# Nanobody variants against an ArnR1-like winged helix-turn-helix protein

Target, an ArnR1-like winged helix-turn-helix domain-containing protein (possibly one domain of it): MSSSRRKPSEIVLEILDCIVDKGEATRWDLTKILGTTWQFHHWIEDFLLKERFITERKEKNHYFYSITDLGVQFYELLKNGKLLKAFIKISGKRLRR

Starting nanobody (VHH): EVQLVESGGGLVQPGGSLTLSCAASGSIRYFNLVAWYRQAPGKKRELVAGIRLSGRTDYMDSVKGRFTISRDNAKNSVYLQMNSLRAEDTAVYYCTARKISPGSGRITDYWGQGTLVTVSS

Here is the predicted structure of the unmutated complex.
């Protein structure tokens, strides 16, 4: 990415790339991508977990995130640009109902 | 439960080429890693090449530039193109697939039976 500002689809793809490449990503792995607690709540909790594209498991005091089968389908469509219109609607649902 | 069947092994002269194929009995679309391992007589089994769900590939140093891994999810198949073969590439080659179960994190590994590649003058 050469741009200083990331689009929603780029942020989500970066998150999913990380999870997919690691098999399971830690909370720390994802925080490094997102930078702030607010971005973590927004993209991980309020979107990816809520839509069931990823799952969370807790082991002792650590959280791990992995992609679901539904998430793989979403990920493939996102990589191919086929979800751009639908993704914009989902990520911007606060703007309209 | 996926079965993996390798094919394409055989006898080849140094500098020659072979294409290994791995046919899966089911979908490999959701597998986190699909890979080729090899084991030569008297040696430990070693990772040759892997391709992740993201499309990211990794190769052992000695095969970089000579071998190419690819996966075709629509055909449930994995391929290893081997060029510029050397005697040291002689081994049984195994197709493998790894699934990491969402939520539990359980790792399930599937292995083929292997196909023999012999590089000899």

Each chain is numbered sequentially, so nanobody positions follow no antibody scheme. All structures and binding outcomes here come from a structure prediction model, and none is measured experimentally.

The site combines acidic and nonpolar surface. The target's helices present the carboxylates of D21, D69 and E76 around a hydrophobic patch formed by V20 and V72. Its loop residues G23 and T68 and strand residues S66 and I67 extend the surface.

In the starting nanobody, CDR1 pairs R29 with target E76 and rests Y30 on target D69 and V72. CDR2 covers the two valines with L53, while R52, S54 and R56 converge on target D21. In CDR3, K99 pairs with target D69, I100 lies on target G23, and P102 and G103 follow the target from S66 to T68.

Each design is compared with the incumbent, the best design up to that point. Swaps are always in the nanobody.

## 1. L53→D + S54→D

With L53→D + S54→D, computed binding goes down sharply, and the starting design stays. In the incumbent, L53 covers target V20 and V72, while S54 hydrogen-bonds to target D21 and makes a backbone hydrogen bond with target K79. The variant cannot be placed reliably. Its two carboxylates would face a nonpolar patch and another acid, so either could be responsible.

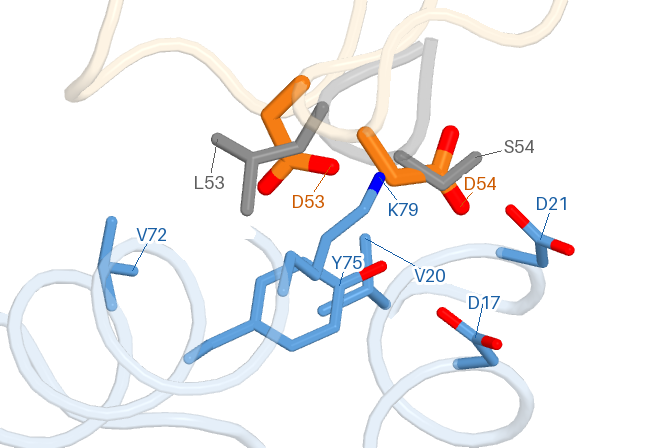
L53→D + S54→D laid onto the incumbent's pose, with old side chains in gray, new ones in orange and target residues, including V20, D21, V72 and K79, in blue. Here and below, any dashes link polar atoms that lie close in one sampled model; the text follows the consensus of the predictions, so the two can differ.

## 2. Y30→F + S104→T

Y30→F + S104→T is predicted to be harmless but brings no clear gain, and is not kept. F30 lies against target D69 and V72 just as the tyrosine does, suggesting that the ring does most of the work in this background. T104 makes a backbone hydrogen bond with target R57, which S104 only grazes.

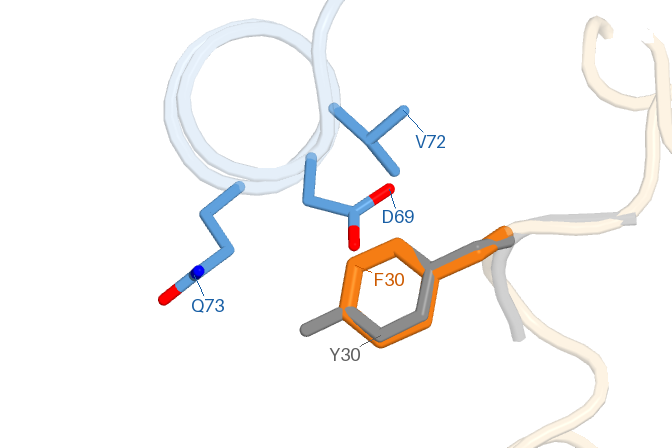
Y30→F beside target D69, V72 and Q73.

## 3. S54→Q + R56→K

The design with S54→Q + R56→K ranks far lower and is dropped. Both original residues engage target D21, the serine through a hydrogen bond and the arginine through a salt bridge. No dependable pose emerges after the swaps. Glutamine may be too long for the serine's place, and lysine keeps arginine's charge but not its geometry.

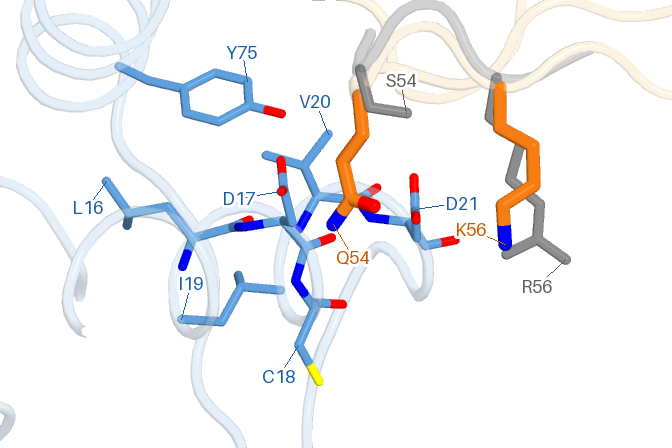
S54→Q + R56→K overlaid on the incumbent's pose near target D17, V20, D21 and Y75.

## 4. R52→K + S104→T

R52→K + S104→T is superior by the score, and this design becomes the incumbent. K52 keeps the hydrogen bond to the backbone of target D21 and also nestles against that residue. T104, like the serine, only brushes target R57. A closer fit of the slimmer lysine is the likelier explanation, since T104 also appears in the neutral design 2, but neither swap is tested alone.

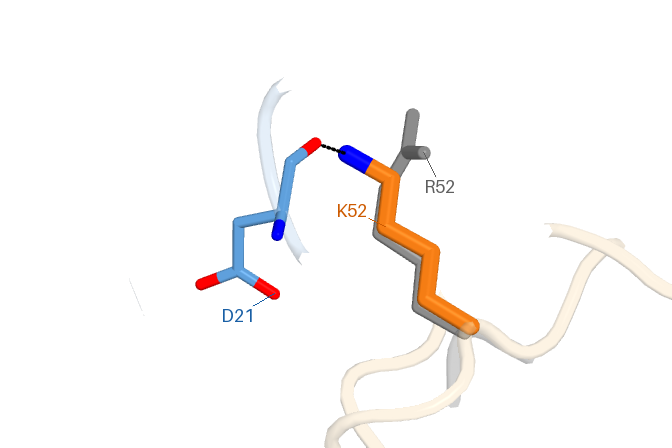
R52→K next to target D21.

## 5. P102→Q + T104→W

P102→Q + T104→W ranks lower, leaving design 4 in place. P102 sits against target I67 and T68. Glutamine keeps T68 but exchanges I67 for a hydrogen bond to target D69, and nanobody G103 gains a backbone hydrogen bond with target T55. Despite its size, W104 hardly reaches target R57. The new polar contacts may not repay the loss of proline's packing and rigidity.

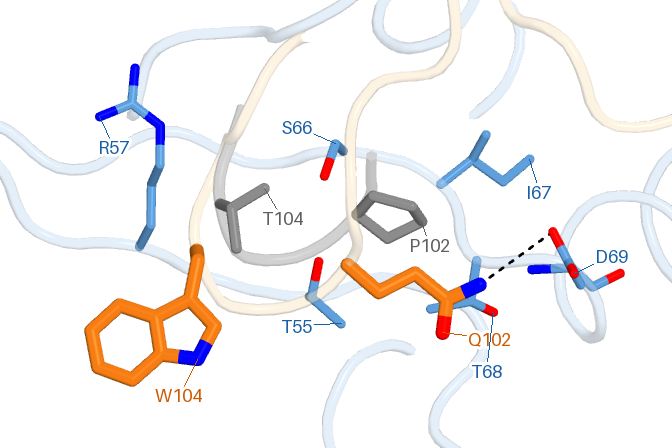
P102→Q + T104→W with target T55, R57, I67, T68 and D69.

## 6. R29→Y + N32→P

R29→Y + N32→P is predicted to be very harmful and is discarded. In the incumbent, R29 lies along target E76 and forms a salt bridge with it, while N32 has only marginal contact with target G23. The variant's placement is uncertain. Tyrosine cannot replace the charge pair, and proline may distort the CDR1 backbone.

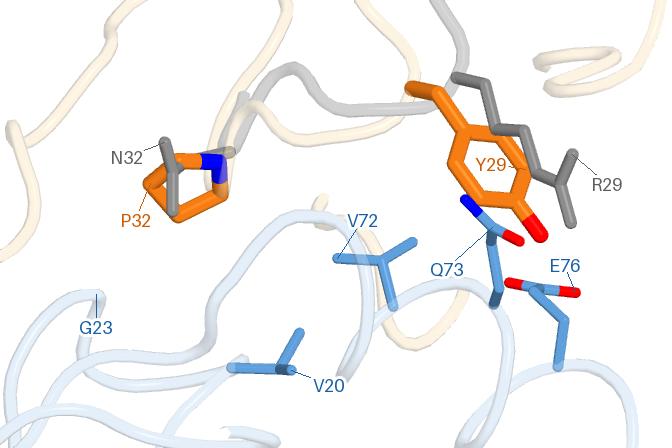
R29→Y + N32→P near target G23, V72, Q73 and E76.

## 7. S54→H + K99→H

Computed binding falls steeply with S54→H + K99→H, so the incumbent holds. The swaps remove the serine that bonds to target D21 and K79 and the lysine that pairs with target D69, and no convincing complex results. Histidine is much bulkier than serine and, unlike lysine, mostly uncharged at neutral pH, so both positions may suffer.

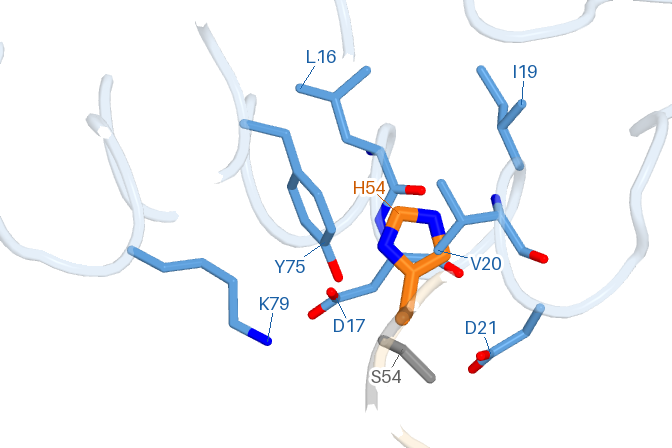
S54→H superimposed on the incumbent's pose among target D17, V20, D21, Y75 and K79.

## 8. S54→W

S54→W alone is far inferior by the score and is not adopted. The serine's hydrogen bonds with target D21 and K79 give way to a complex with no reliable arrangement. This single swap shows that position 54 is sensitive in its own right. A small hydroxyl side chain probably fits close to the target helix, where an indole has no room.

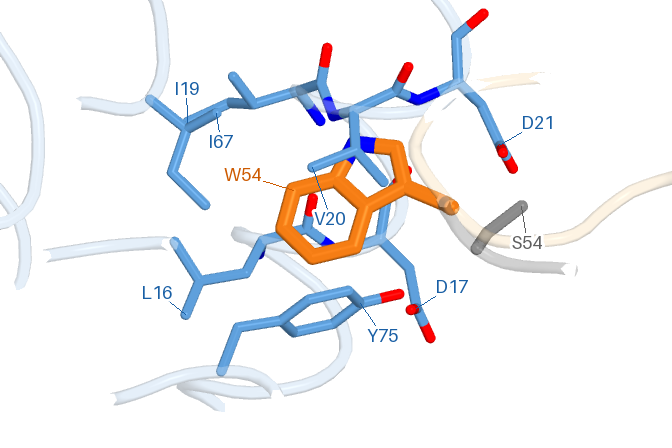
S54→W placed on the incumbent's pose near target D17, V20, D21 and Y75.

## 9. K52→S + I100→Y

K52→S + I100→Y ranks far below the incumbent and is set aside. Beforehand, K52 bonds to the backbone of target D21 and I100 rests on the target loop at G23 and E24. Afterwards, the pose is too uncertain to read. Serine lacks lysine's reach and charge, and tyrosine may crowd the loop.

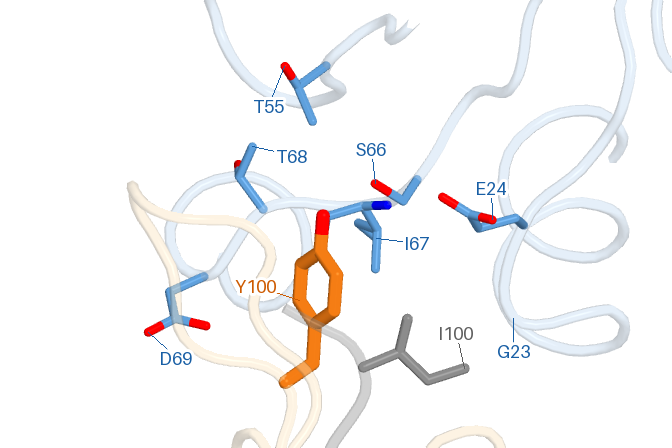
I100→Y laid onto the incumbent's pose near target G23, E24, S66 and I67.

## 10. L53→I

With L53→I, computed binding goes up, giving a new incumbent. Isoleucine keeps leucine's contacts with target V20 and V72 and adds target Y75. The two side chains are isomers, so branching nearer the backbone seems to suit this nonpolar patch better.

Other contacts shift too. Nanobody P102 moves from target I67 to T55, G103 gains a backbone hydrogen bond with that threonine, and R56 loses its salt bridge to target D21.

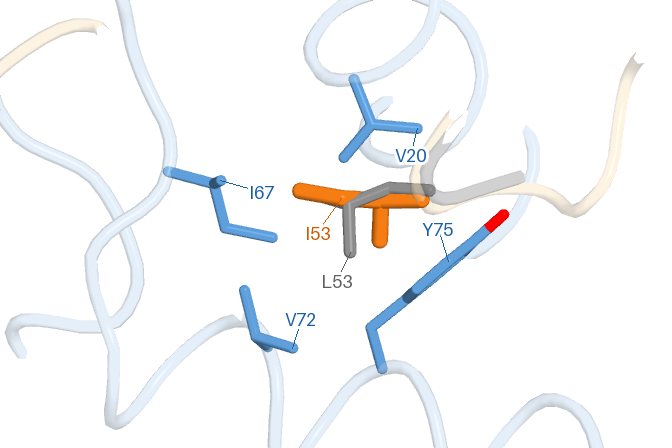
L53→I with target V20, I67, V72 and Y75.

## 11. R29→H + S54→E

R29→H + S54→E is predicted to do great harm, and design 10 stays. The incumbent uses R29 to pair with target E76 and S54 to bond with target D21 and K79, whereas the variant finds no settled position. Histidine largely gives up the positive charge, and glutamate would bring a longer, negative side chain up to D21.

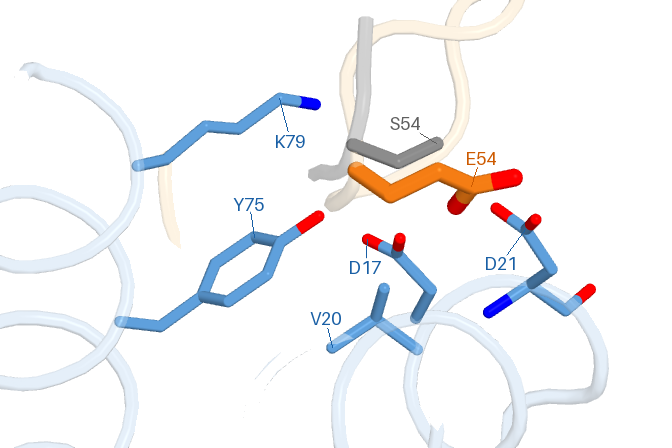
S54→E overlaid on the incumbent's pose beside target D17, D21, Y75 and K79.

## 12. K52→D + P102→R

By the score, K52→D + P102→R is greatly inferior, and neither swap is kept. K52 holds target D21 and P102 lies against target T55 and T68, but the variant's contacts cannot be assigned with confidence. Aspartate at 52 would probably repel D21, while arginine replaces a compact ring that may help shape CDR3.

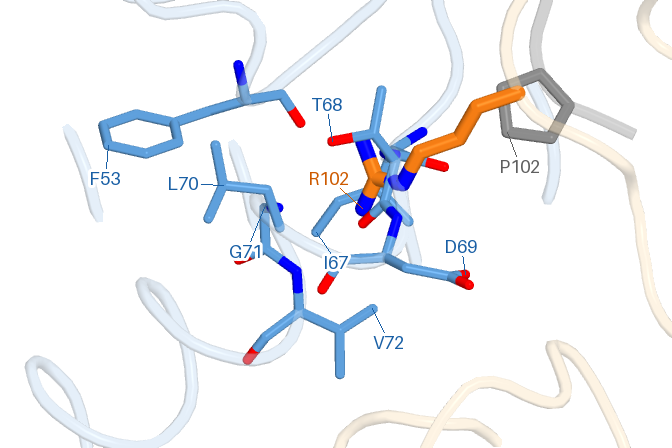
P102→R set on the incumbent's pose near target I67, T68, D69 and V72.

## 13. T108→E

T108→E ranks lower, so the incumbent is unchanged. Neither threonine nor glutamate at this CDR3 position makes lasting contact with the target. Elsewhere, nanobody R56 regains its salt bridge with target D21, and P102 loses its contact with target T55. The effect appears indirect, and these contacts do not clearly explain it.

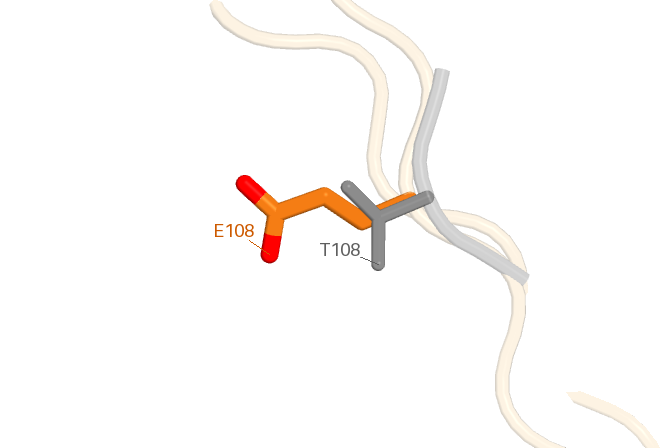
T108→E with the old binder laid onto the new pose and no target residue near enough to draw.

## 14. R29→E

R29→E sends computed binding far down and is rejected. Arginine forms a salt bridge with target E76, and with glutamate there is no trustworthy pose. The swap probably turns attraction into repulsion. As the only change, it makes a direct case against an acid at position 29.

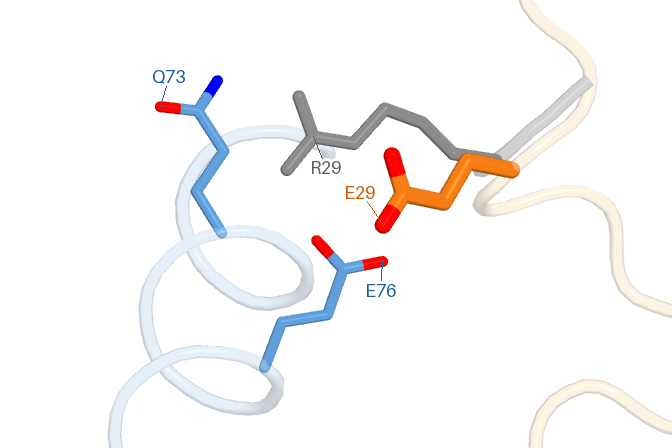
R29→E superimposed on the incumbent's pose beside target Q73 and E76.

## 15. S101→V + T108→E

S101→V + T108→E is predicted to be helpful, and both swaps pass into the new incumbent. S101 only skims target S66, and neither V101 nor E108 touches the target consistently. Nearby, nanobody P102 returns from target T55 to I67, and G103 gains a backbone hydrogen bond with target S66.

Because T108→E alone ranks lower in design 13, the gain points to V101, at least alongside E108. The β-branched valine may steady CDR3 in a shape that fits the target strand.

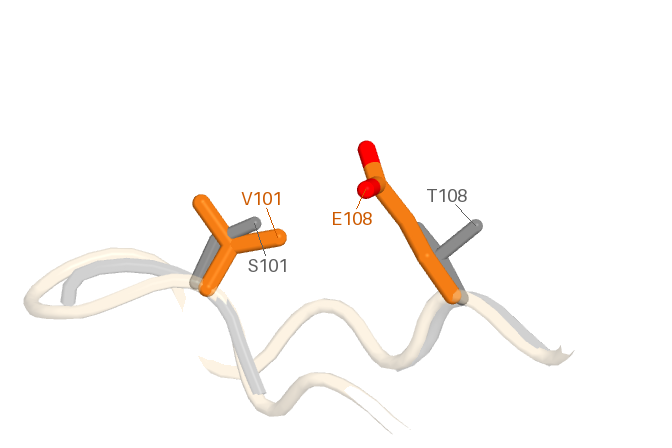
S101→V + T108→E, with no target residue close enough to show.

## 16. Y30→E + N32→R

Y30→E + N32→R ranks much lower and is not carried forward. In the incumbent, Y30 lies across target D69, V72 and Q73 and hydrogen-bonds to Q73, while N32 just grazes target G23. The variant has no well-defined pose. Glutamate would replace the ring with a charge beside acidic D69, and arginine may be too large for position 32.

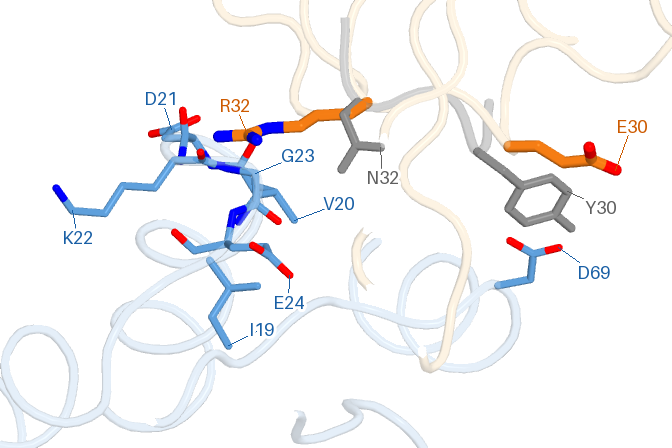
Y30→E + N32→R laid onto the incumbent's pose near target V20, D21, G23, E24 and D69.

## 17. Y30→R

Y30→R is inferior by the score, and design 15 remains the incumbent. Arginine forms a salt bridge with target D69 but gives up tyrosine's packing and its hydrogen bond to target Q73. Nanobody I53 also loses contact with target V72. Even beside an acid, an aromatic face seems worth more here than another charge pair.

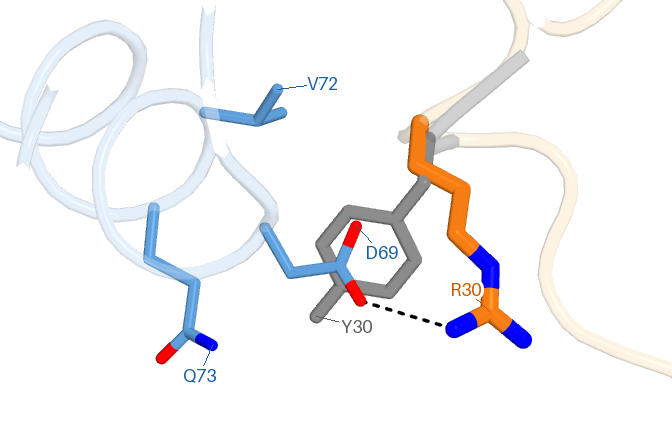
Y30→R with target D69, V72 and Q73.

## 18. S54→E + I100→N

Computed binding drops a long way with S54→E + I100→N, and the pair is discarded. The original residues tie the nanobody to target D21 and K79 and to target G23 and E24, respectively, while the variant's pose is unreliable. Glutamate again risks repelling D21, and asparagine offers the target loop less nonpolar surface than isoleucine.

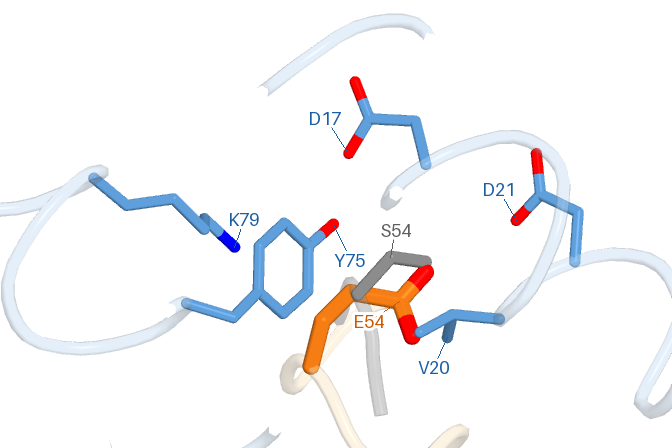
S54→E near target D17, V20, D21, Y75 and K79.

## 19. I53→L + I100→L

I53→L + I100→L is predicted to be harmful, so both isoleucines stay. L53 still covers target V20 and V72 but no longer reaches Y75, while L100 preserves the contacts with target G23 and E24. Nanobody Y30 also loses its packing against target Q73. The result mirrors design 10 and suggests position 53 as the cause, although L100 may contribute.

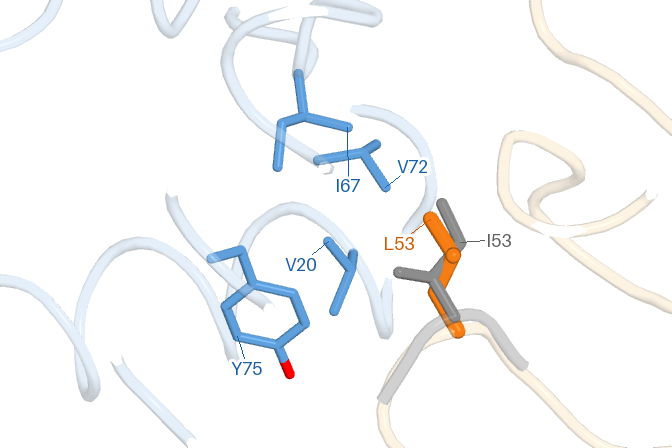
I53→L beside target V20, I67, V72 and Y75.

## The best design and what the target favors

Design 15 is the best overall, carrying R52→K + L53→I + S101→V + S104→T + T108→E. It ranks far higher than the start, and its interface is predicted with moderate confidence.

Its sequence: EVQLVESGGGLVQPGGSLTLSCAASGSIRYFNLVAWYRQAPGKKRELVAGIKISGRTDYMDSVKGRFTISRDNAKNSVYLQMNSLRAEDTAVYYCTARKIVPGTGRIEDYWGQGTLVTVSS

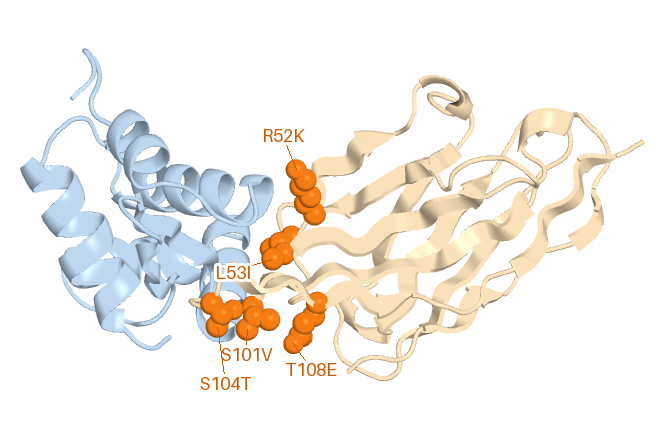
The whole final complex, with the target in pale blue, the nanobody in pale orange and side chains that differ from the start as orange spheres.

The predictions favor a well-fitted nonpolar center bordered by positive charges. At the center, nanobody position 53 prefers isoleucine to leucine against target V20, V72 and Y75, and position 30 prefers an aromatic ring over target D69 and V72. Around them, nanobody R29 and K99 pair with target E76 and D69, while K52 and a small S54 hydrogen-bond to target D21. In CDR3, aliphatic I100 covers target G23 and E24, and compact P102 and G103 follow target S66 to T68, probably with indirect help from V101.

The predictions argue most directly against an acid at 29, bulk at 54 and trading the ring at 30 for a charge. Every design that replaces S54 ranks far lower. So do those with an acid at 30, 52 or 53, though these come only in paired swaps. On this acidic site, the favored binder keeps its serine, its basic residues and its close packing, and keeps negative charge off the contact face.